The target is an Spx/MgsR family RNA polymerase-binding regulatory protein from Alphaproteobacteria.

Target sequence: MLKMFGLKKCSTCQKAMGYLDEKRKAYHFSDVKEDELSKDQVAKWSKALGGWEKMINRAGYTWRGLPKAETENLTEAKAVTLALKNPSLIRRPLIEHKDGSVTVGFSEKVRGFIG

Starting nanobody, numbered sequentially along the chain: EVQLVESGGGVVQPGGSLRLSCVASRITLSEYSLAWYRQTPGNQRDWLATIDKYGLAVYADSVKGRFTVSRDNAKNTVYLQMNSLRPEDTALYYCRDNYYGYWGQGTLVTVSS

Modelled complex:
């Protein structure tokens, strides 16, 4: 079962859903602001991606609006906590593939993994 | 097991409108997404639109602006409003859940000049 996480109004998430439905792939979509995330899940995502920098979007207004004390000197544990408090920081869509691998975004490479 | 039943198909003139219904049982639509597809003879089923469990819709380019998908959770029903129908919209229309992969039996739409 492919599991996709993001925001329902995110255009890339919507494109991903259209692609999956066109290919008739089974999937589950969760909006990270509507549905609760667990600490363990977010930590697993960060590890699978190769670190919190690969998971967290630092280019947007959510990141820039955070207190410096919360964003400086991030460890993996601190970054996971920050993402749980601010789910929109997680790069979208985040996809858990059937083989247990994790990707972010919906590039041609990600589409190639899906098939 | 999930059951999906489409209805509302019929014969309409070009430029006309139809509203299709998909009634679900054994799933709660507030927790699942449903999608509409159509099939012409000799072809695969083409995706048209999806409405997610949050009520947000995604459309294929071929029907964007003409078709609208909506849901009524109290009736466990998803609708497809089809406007400005063309002869090429003639097809058997199906709903499908994207979690379990169940299909309805289909409802026939004929757009005849």
């Amino acid at each position: 079962m492919l599991k996709m996480f993001g925001l329902k109004k995110c255009s890339t998430c919507q494109k991903a859903m259209g692609y999956l439905d066109e290919k008739r792939k089974a999937y589950h979509f969760s909006d990270v602001k509507e549905d609760e995330l667990s600490k363990d899940q977010v930590a697993k995502w960060s590890k699978a991606l190769g670190g919190w920098e690969k998971m967290i979007n630092r280019a947007g207004y959510t990141w820039r609006g955070l207190p410096k004390a919360e964003t400086e000197n991030l460890t993996e544990a601190k970054a996971v906590t920050l993402a749980l408090k601010n789910p929109s920081l997680i790069r979208r869509p985040l996809i858990e593939h059937k083989d247990g691998s994790v990707t972010v975004g919906f590039s041609e490479k990600v589409r190639g993994f899906i098939g | 097991e999930v059951q999906l039943v489409e209805s509302g198909g019929g014969v309409v003139q070009p430029g006309g409108s139809l509203r299709l219904s998909c009634v679900a049982s054994r799933i709660t639509l507030s927790e699942y997404s449903l999608a509409w597809y159509r099939q012409t003879p000799g072809n695969q089923r083409d995706w048209l639109a999806t409405i997610d469990k949050y009520g947000l819709a995604v459309y294929a380019d071929s029907v964007k602006g003409r078709f609208t998908v909506s849901r009524d959770n109290a009736k466990n029903t998803v609708y497809l409003q089809m406007n400005s129908l063309r002869p090429e919209d003639t097809a058997l229309y199906y709903c499908r859940d994207n979690y379990y992969g169940y299909w309805g039996q289909g409802t026939l739409v004929t757009v005849s000049s």

Every structure and outcome here is a computational prediction, untested by experiment.

The first candidate puts asparagine in place of the binder's Asp52 and methionine in place of Tyr99, and is predicted to be harmful. Position 52 in CDR2 still only grazes the target, and Met99 in CDR3 keeps tyrosine's packing against target Met1 and His28. The cost may lie elsewhere, as binder Lys53 loses its hydrogen bond to target His28 and binder Trp103 leaves target Arg24. The starting design remains the baseline.

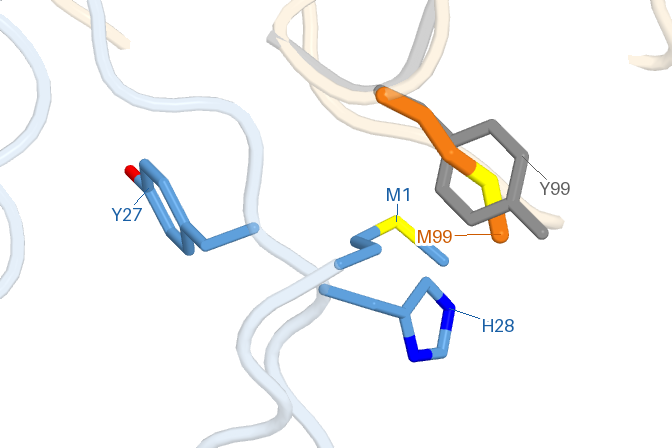
Methionine in place of Tyr99, with the old side chain gray, the new one orange, and target Met1, Tyr27 and His28 blue. In every panel, a dashed line is a polar contact in that particular model; only those that persist from model to model count as bonds in the text.

Isoleucine in place of Val58, with glutamine in place of Asn98, is predicted to be helpful. The larger Ile58 in CDR2 reaches target Met17 as well as Gln14, plausibly adding hydrophobic contact along their helix. Gln98 in CDR3 keeps hydrogen bonds to target Asp21 and the Tyr27 backbone, though another to Tyr27 goes. Framework Gln44 also gains a bond to target Arg24. Both edits enter the baseline.

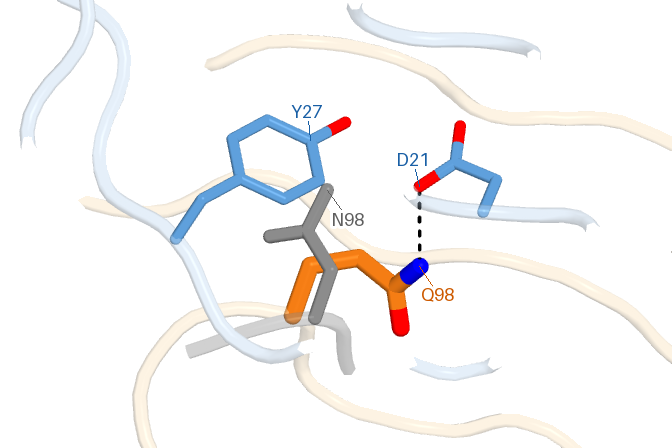
Glutamine in place of Asn98, beside target Asp21 and Tyr27.

Serine in place of Tyr54 and glutamate in place of Leu56 are predicted to be very harmful, and the binder can no longer be placed reliably. In CDR2, Tyr54 had covered target Lys8 and much of the stretch from Phe29 to Asp35, while Leu56 lay against target Lys8, Lys9 and Gln14. A small polar residue and an acid probably cannot replace that packing.

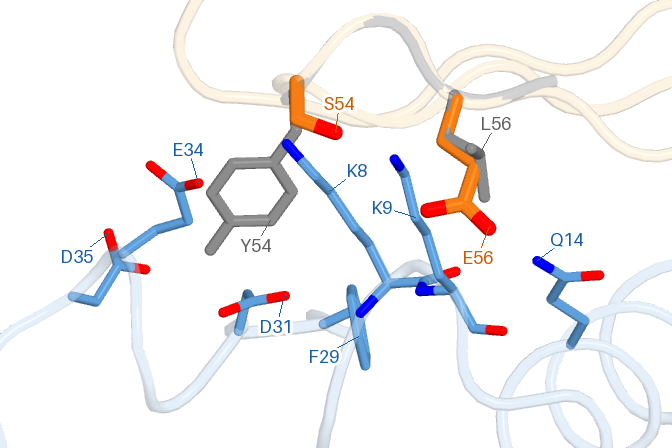
Serine in place of Tyr54 and glutamate in place of Leu56, overlaid on the baseline pose near target Lys8, Gln14 and Phe29.

The next candidate, with asparagine in place of Tyr32 and histidine in place of Ile58, is predicted to be strongly harmful. No dependable complex emerges. Tyr32 in CDR1 had rested on target His28, and Ile58 on target Gln14 and Met17. Polar histidine may suit that methionine poorly, but either edit could be responsible.

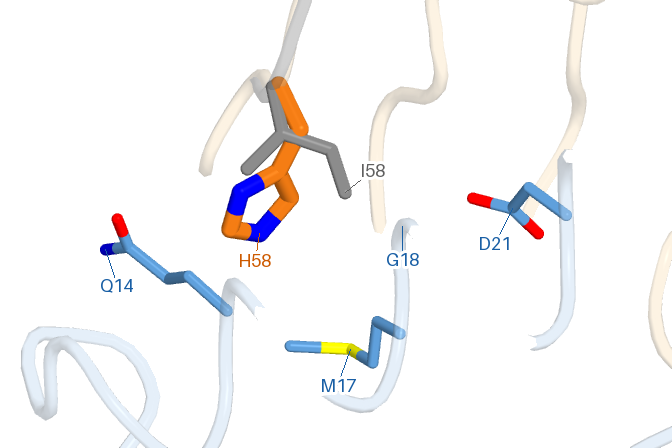
Histidine in place of Ile58, overlaid on the baseline pose near target Gln14 and Met17.

Aspartate in place of Tyr32, paired with methionine in place of Tyr99, is predicted to be helpful. Asp32 gives up steady contact with target His28, while Met99 retains the packing against target Met1 and His28. Binder Trp47 and Leu56 also shed some packing, so the contacts do not explain the gain. Both edits are carried forward.

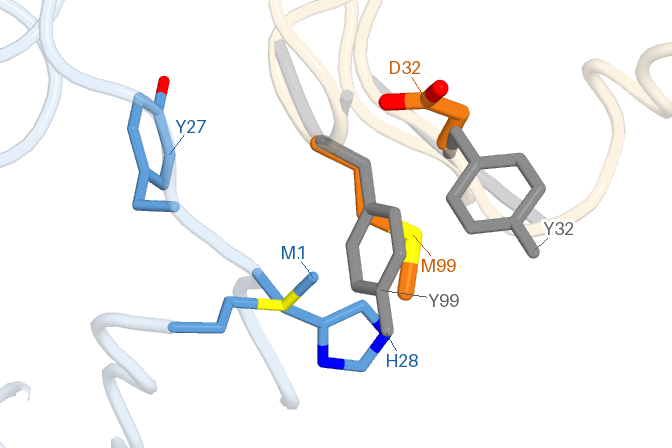
Aspartate in place of Tyr32 and methionine in place of Tyr99, with target Met1, Tyr27 and His28.

With proline in place of Thr50 and phenylalanine in place of Leu56, the change is predicted to be very harmful. The binding geometry becomes uncertain. Proline cannot donate the hydrogen bond that Thr50 made to target Asp21 and may distort the start of CDR2. Phenylalanine may also crowd target Lys8 and Lys9, where leucine fitted.

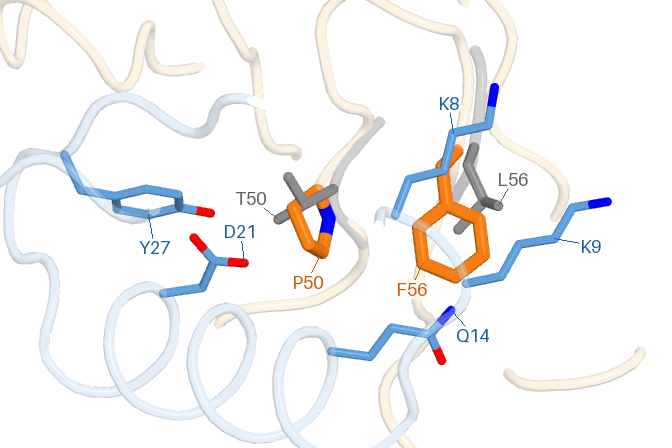
Proline in place of Thr50 and phenylalanine in place of Leu56, overlaid on the baseline pose near target Lys8, Lys9 and Asp21.

Glycine in place of Leu29 and asparagine in place of Asp52 are predicted to be harmless, leaving the result about level. Position 29 in CDR1 has no lasting target contact either way, and position 52 stays marginal. Elsewhere, gains such as a bond from binder Asp32 to target His28 may offset small packing losses. The baseline is unchanged.

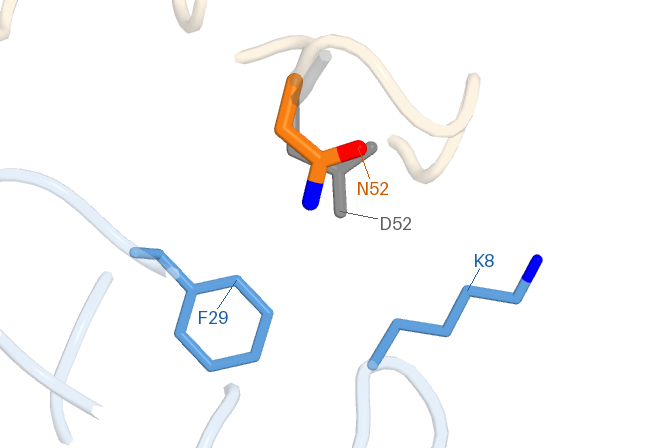
Asparagine in place of Asp52, near target Lys8 and Phe29.

A candidate with glycine in place of Glu31 and serine in place of Gln98 is predicted to be highly harmful. Binder position 31 only brushes target His28 before and after. Ser98 holds the backbone bond to target Tyr27 but loses the bond to Asp21, and binder Gln44 lets go of target Arg24. The shorter side chain may support this region less well.

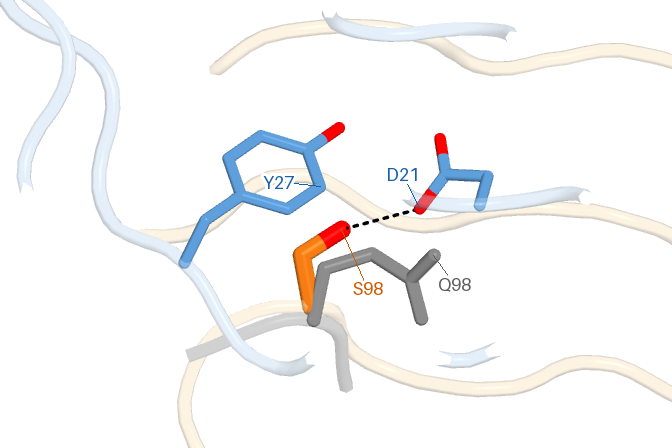
Serine in place of Gln98, beside target Asp21 and Tyr27.

Tyrosine in place of Leu56, together with aspartate in place of Gln98, is predicted to be very harmful. Without a trustworthy pose, only the old contacts offer clues. Gln98 had bonded to target Asp21, which another aspartate would probably repel, and tyrosine may be too bulky beside target Lys8 and Lys9.

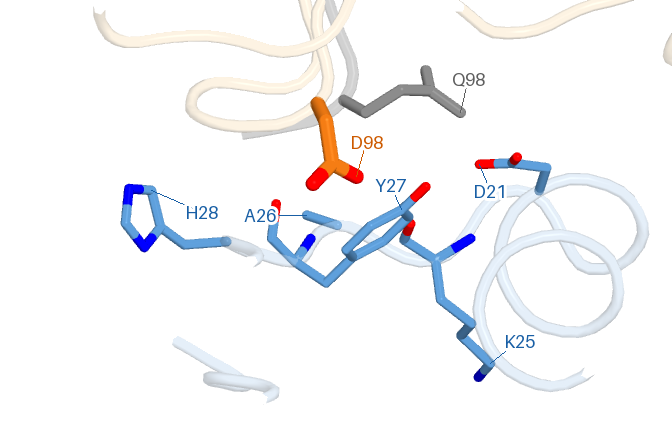
Aspartate in place of Gln98, overlaid on the baseline pose near target Asp21 and Tyr27.

Putting aspartate in place of both Glu31 and Thr50 is predicted to be severely harmful, and leaves the binder's placement unresolved. Glu31 hardly met the target, so suspicion falls on position 50, where a hydroxyl bonded to target Asp21 becomes a like charge.

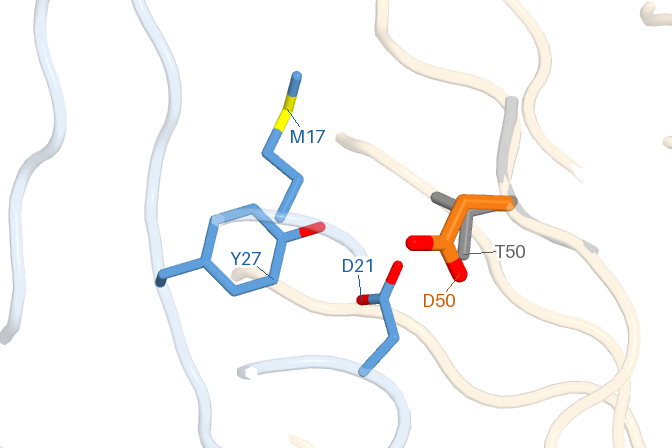
Aspartate in place of Thr50, overlaid on the baseline pose near target Met17, Asp21 and Tyr27.

Glycine in place of Glu31, now with asparagine in place of Asp52, is predicted to be harmful. Both positions keep their faint contacts, the first with target His28 and the second with target Lys8 and Phe29, and binder Leu56 regains target Gln14. Nothing in these contacts accounts for the decline.

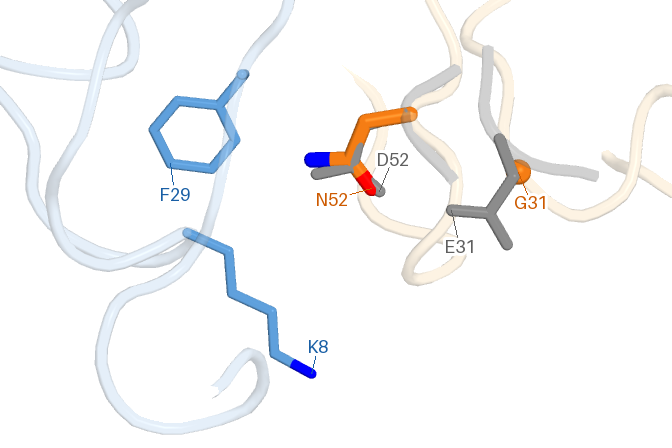
Glycine in place of Glu31 and asparagine in place of Asp52, with target Lys8 and Phe29.

Arginine in place of Tyr54 and isoleucine in place of Leu56 are predicted to be strongly harmful, with no credible docking. Arginine might seem suited to target Asp31, Glu34 and Asp35, but Tyr54 also lay against target Phe29 and Lys8, where a ring probably fits better than a positive charge. Isoleucine's different branching could add to the cost.

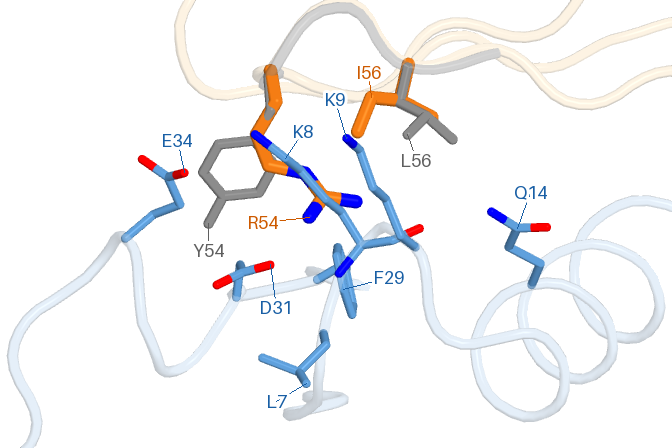
Arginine in place of Tyr54 and isoleucine in place of Leu56, overlaid on the baseline pose near target Lys8, Phe29 and Asp31.

Next, serine in place of Gln98 with lysine in place of Met99 is predicted to be very harmful. Ser98 lacks the bond to target Asp21, and binder Gln44 again parts from target Arg24. Lys99 keeps target His28 but loses Met1, suggesting that a charged chain serves this patch less well than methionine.

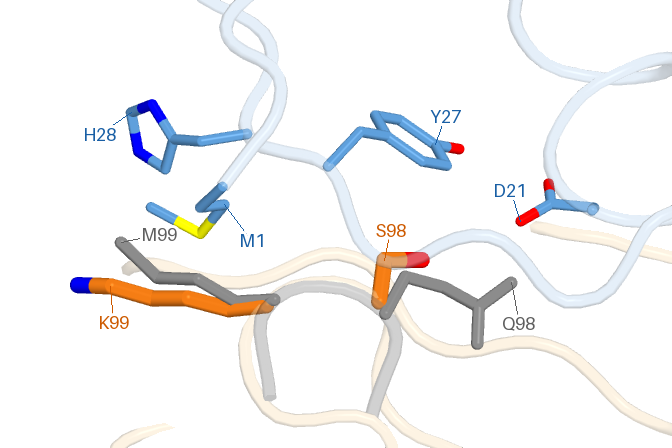
Serine in place of Gln98 and lysine in place of Met99, with target Met1, Asp21, Tyr27 and His28.

Arginine in place of Lys53, alongside phenylalanine in place of Tyr54, is predicted to be highly harmful. CDR2 relocates: Arg53 forms a salt bridge with target Asp21 instead of Asp35, Phe54 moves onto target Asp21 and Arg24, and binder Leu56 leaves target Lys8 and Lys9. Tyr54 had bonded to target Asp35 and the Asp31 backbone, so its hydroxyl may help position the loop.

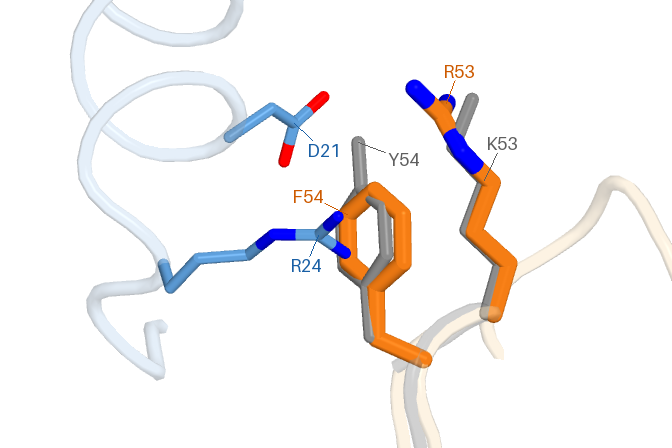
Arginine in place of Lys53 and phenylalanine in place of Tyr54, with the old binder overlaid on the new pose near target Asp21 and Arg24.

When arginine in place of Lys53 comes with histidine in place of Tyr54, the pair is predicted to be very harmful. Here the loop stays put. Arg53 keeps the salt bridge to target Asp35, and His54 bonds to target Lys8, Glu34 and Asp35. The smaller ring and the lost bond to the target Asp31 backbone may matter, though the arginine shared by these two candidates could also be at fault.

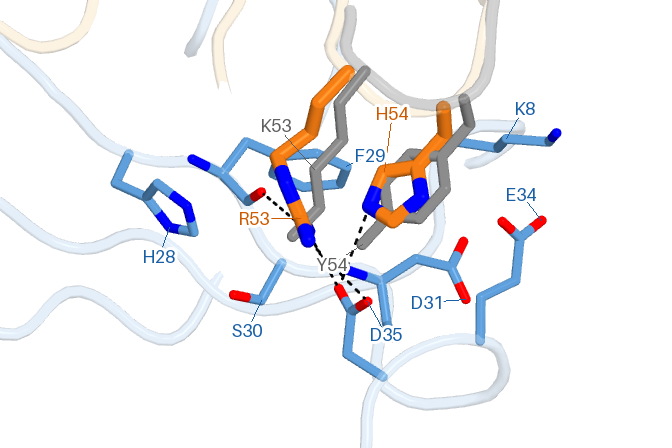
Arginine in place of Lys53 and histidine in place of Tyr54, with target Lys8, His28, Asp31, Glu34 and Asp35.

Serine in place of Gln98 and arginine in place of Met99 are predicted to be severely harmful. This time Ser98 does bond to target Asp21, so losing that bond cannot explain every serine result. Arg99 keeps target Met1 but loses His28. Binder Gln44 separates from target Arg24, as in the other Ser98 candidates.

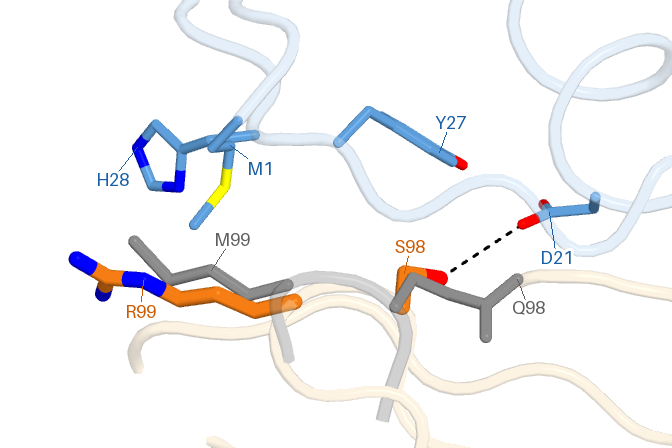
Serine in place of Gln98 and arginine in place of Met99, with target Met1, Asp21, Tyr27 and His28.

The candidate carrying threonine in place of Gln98 and tyrosine in place of Met99 is predicted to be very harmful, and yields no reliable arrangement. Tyr99 sat against target Met1 and His28 in earlier baselines, so the likelier cause is short, branched threonine beside target Asp21 and Tyr27.

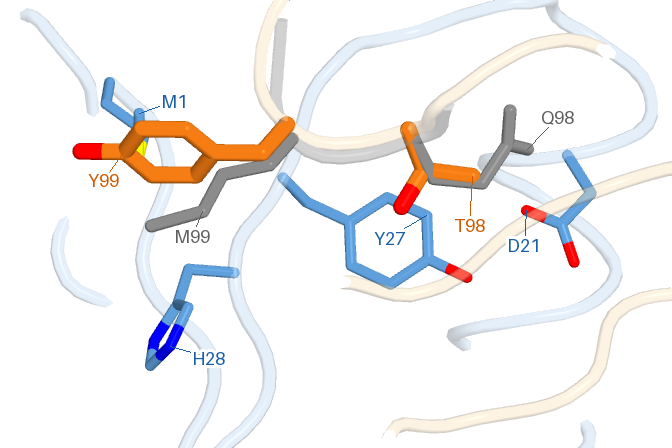
Threonine in place of Gln98 and tyrosine in place of Met99, overlaid on the baseline pose near target Met1, Asp21, Tyr27 and His28.

Phenylalanine in place of Asp52, with valine in place of Ile58, is predicted to be strongly harmful. The modelled complex is too uncertain to read. Valine probably gives up target Met17, but the starting design tolerated it. That points to the large ring, which may not fit where Asp52 skimmed target Lys8 and Phe29.

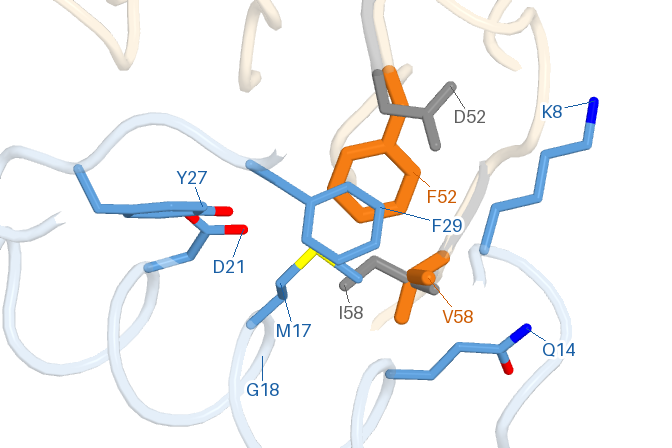
Phenylalanine in place of Asp52 and valine in place of Ile58, with target Lys8, Gln14, Met17 and Phe29.

Isoleucine in place of Glu31 and asparagine in place of Asp52 are predicted to be helpful. Ile31 loses the faint contact with target His28, and Asn52 only grazes target Phe29. Binder Asp32, Trp47 and Leu56 gain packing on target His28, Gly18 and Gln14 respectively, while other packing is lost. The contacts give no clear explanation, though removing two negative charges may suit a site rich in acids. Both edits are kept.

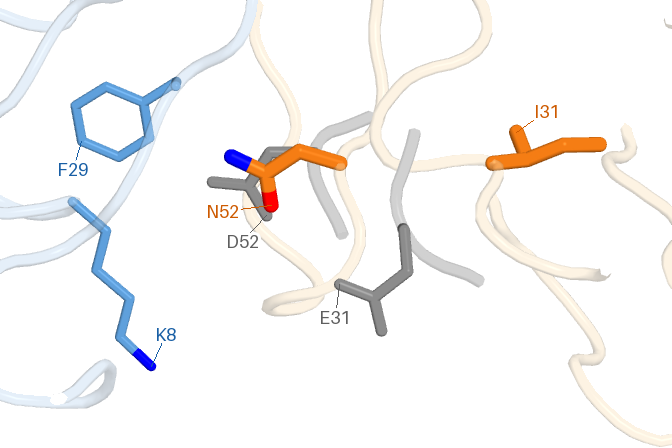
Isoleucine in place of Glu31 and asparagine in place of Asp52, with target Lys8 and Phe29.

This candidate is the best overall, combining Ile31, Asp32, Asn52, Ile58, Gln98 and Met99. It is predicted to be far better than the start, with a confidently modelled interface.

Final sequence: EVQLVESGGGVVQPGGSLRLSCVASRITLSIDSLAWYRQTPGNQRDWLATINKYGLAIYADSVKGRFTVSRDNAKNTVYLQMNSLRPEDTALYYCRDQMYGYWGQGTLVTVSS

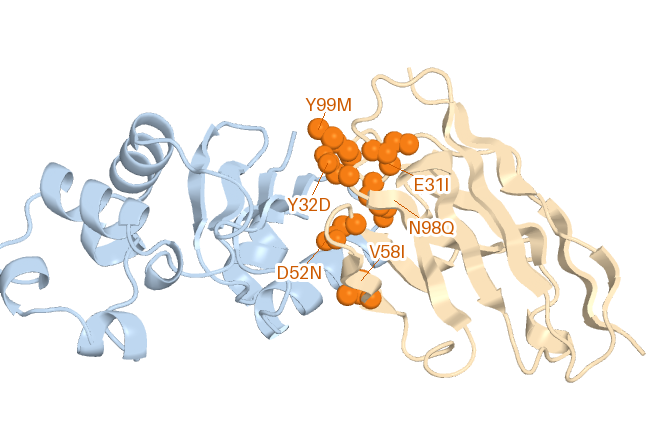
The final complex, with the target pale blue, the binder pale orange and the side chains that differ from the start as orange spheres.

Against this target, the predictions favor neutral hydrogen-bond donors around target Asp21, supplied by binder Thr50 and Gln98, with the latter also pairing with the backbone of target Tyr27. In CDR2 they favor Lys53 opposite target Asp35, the ring and hydroxyl of Tyr54 between target Lys8 and the acidic stretch, and aliphatic Leu56 and Ile58 along target Lys8, Gln14 and Met17. Position 99 appears to need an uncharged side chain covering both target Met1 and His28. The framework contributes too, with Trp47 on the target helix and Tyr37, Gln44, Arg45 and Trp103 joining CDR3 Arg96 around target Arg24.

The predictions disfavor candidates with acids at binder positions 50 or 98, proline at 50, serine or threonine at 98, aromatic rings at 52, 56 or 58, positive charge at 99, or any tested replacement of Tyr54. Because the edits come in pairs, these preferences are inferences, and context matters: Asn52 appears in harmful, harmless and helpful candidates alike.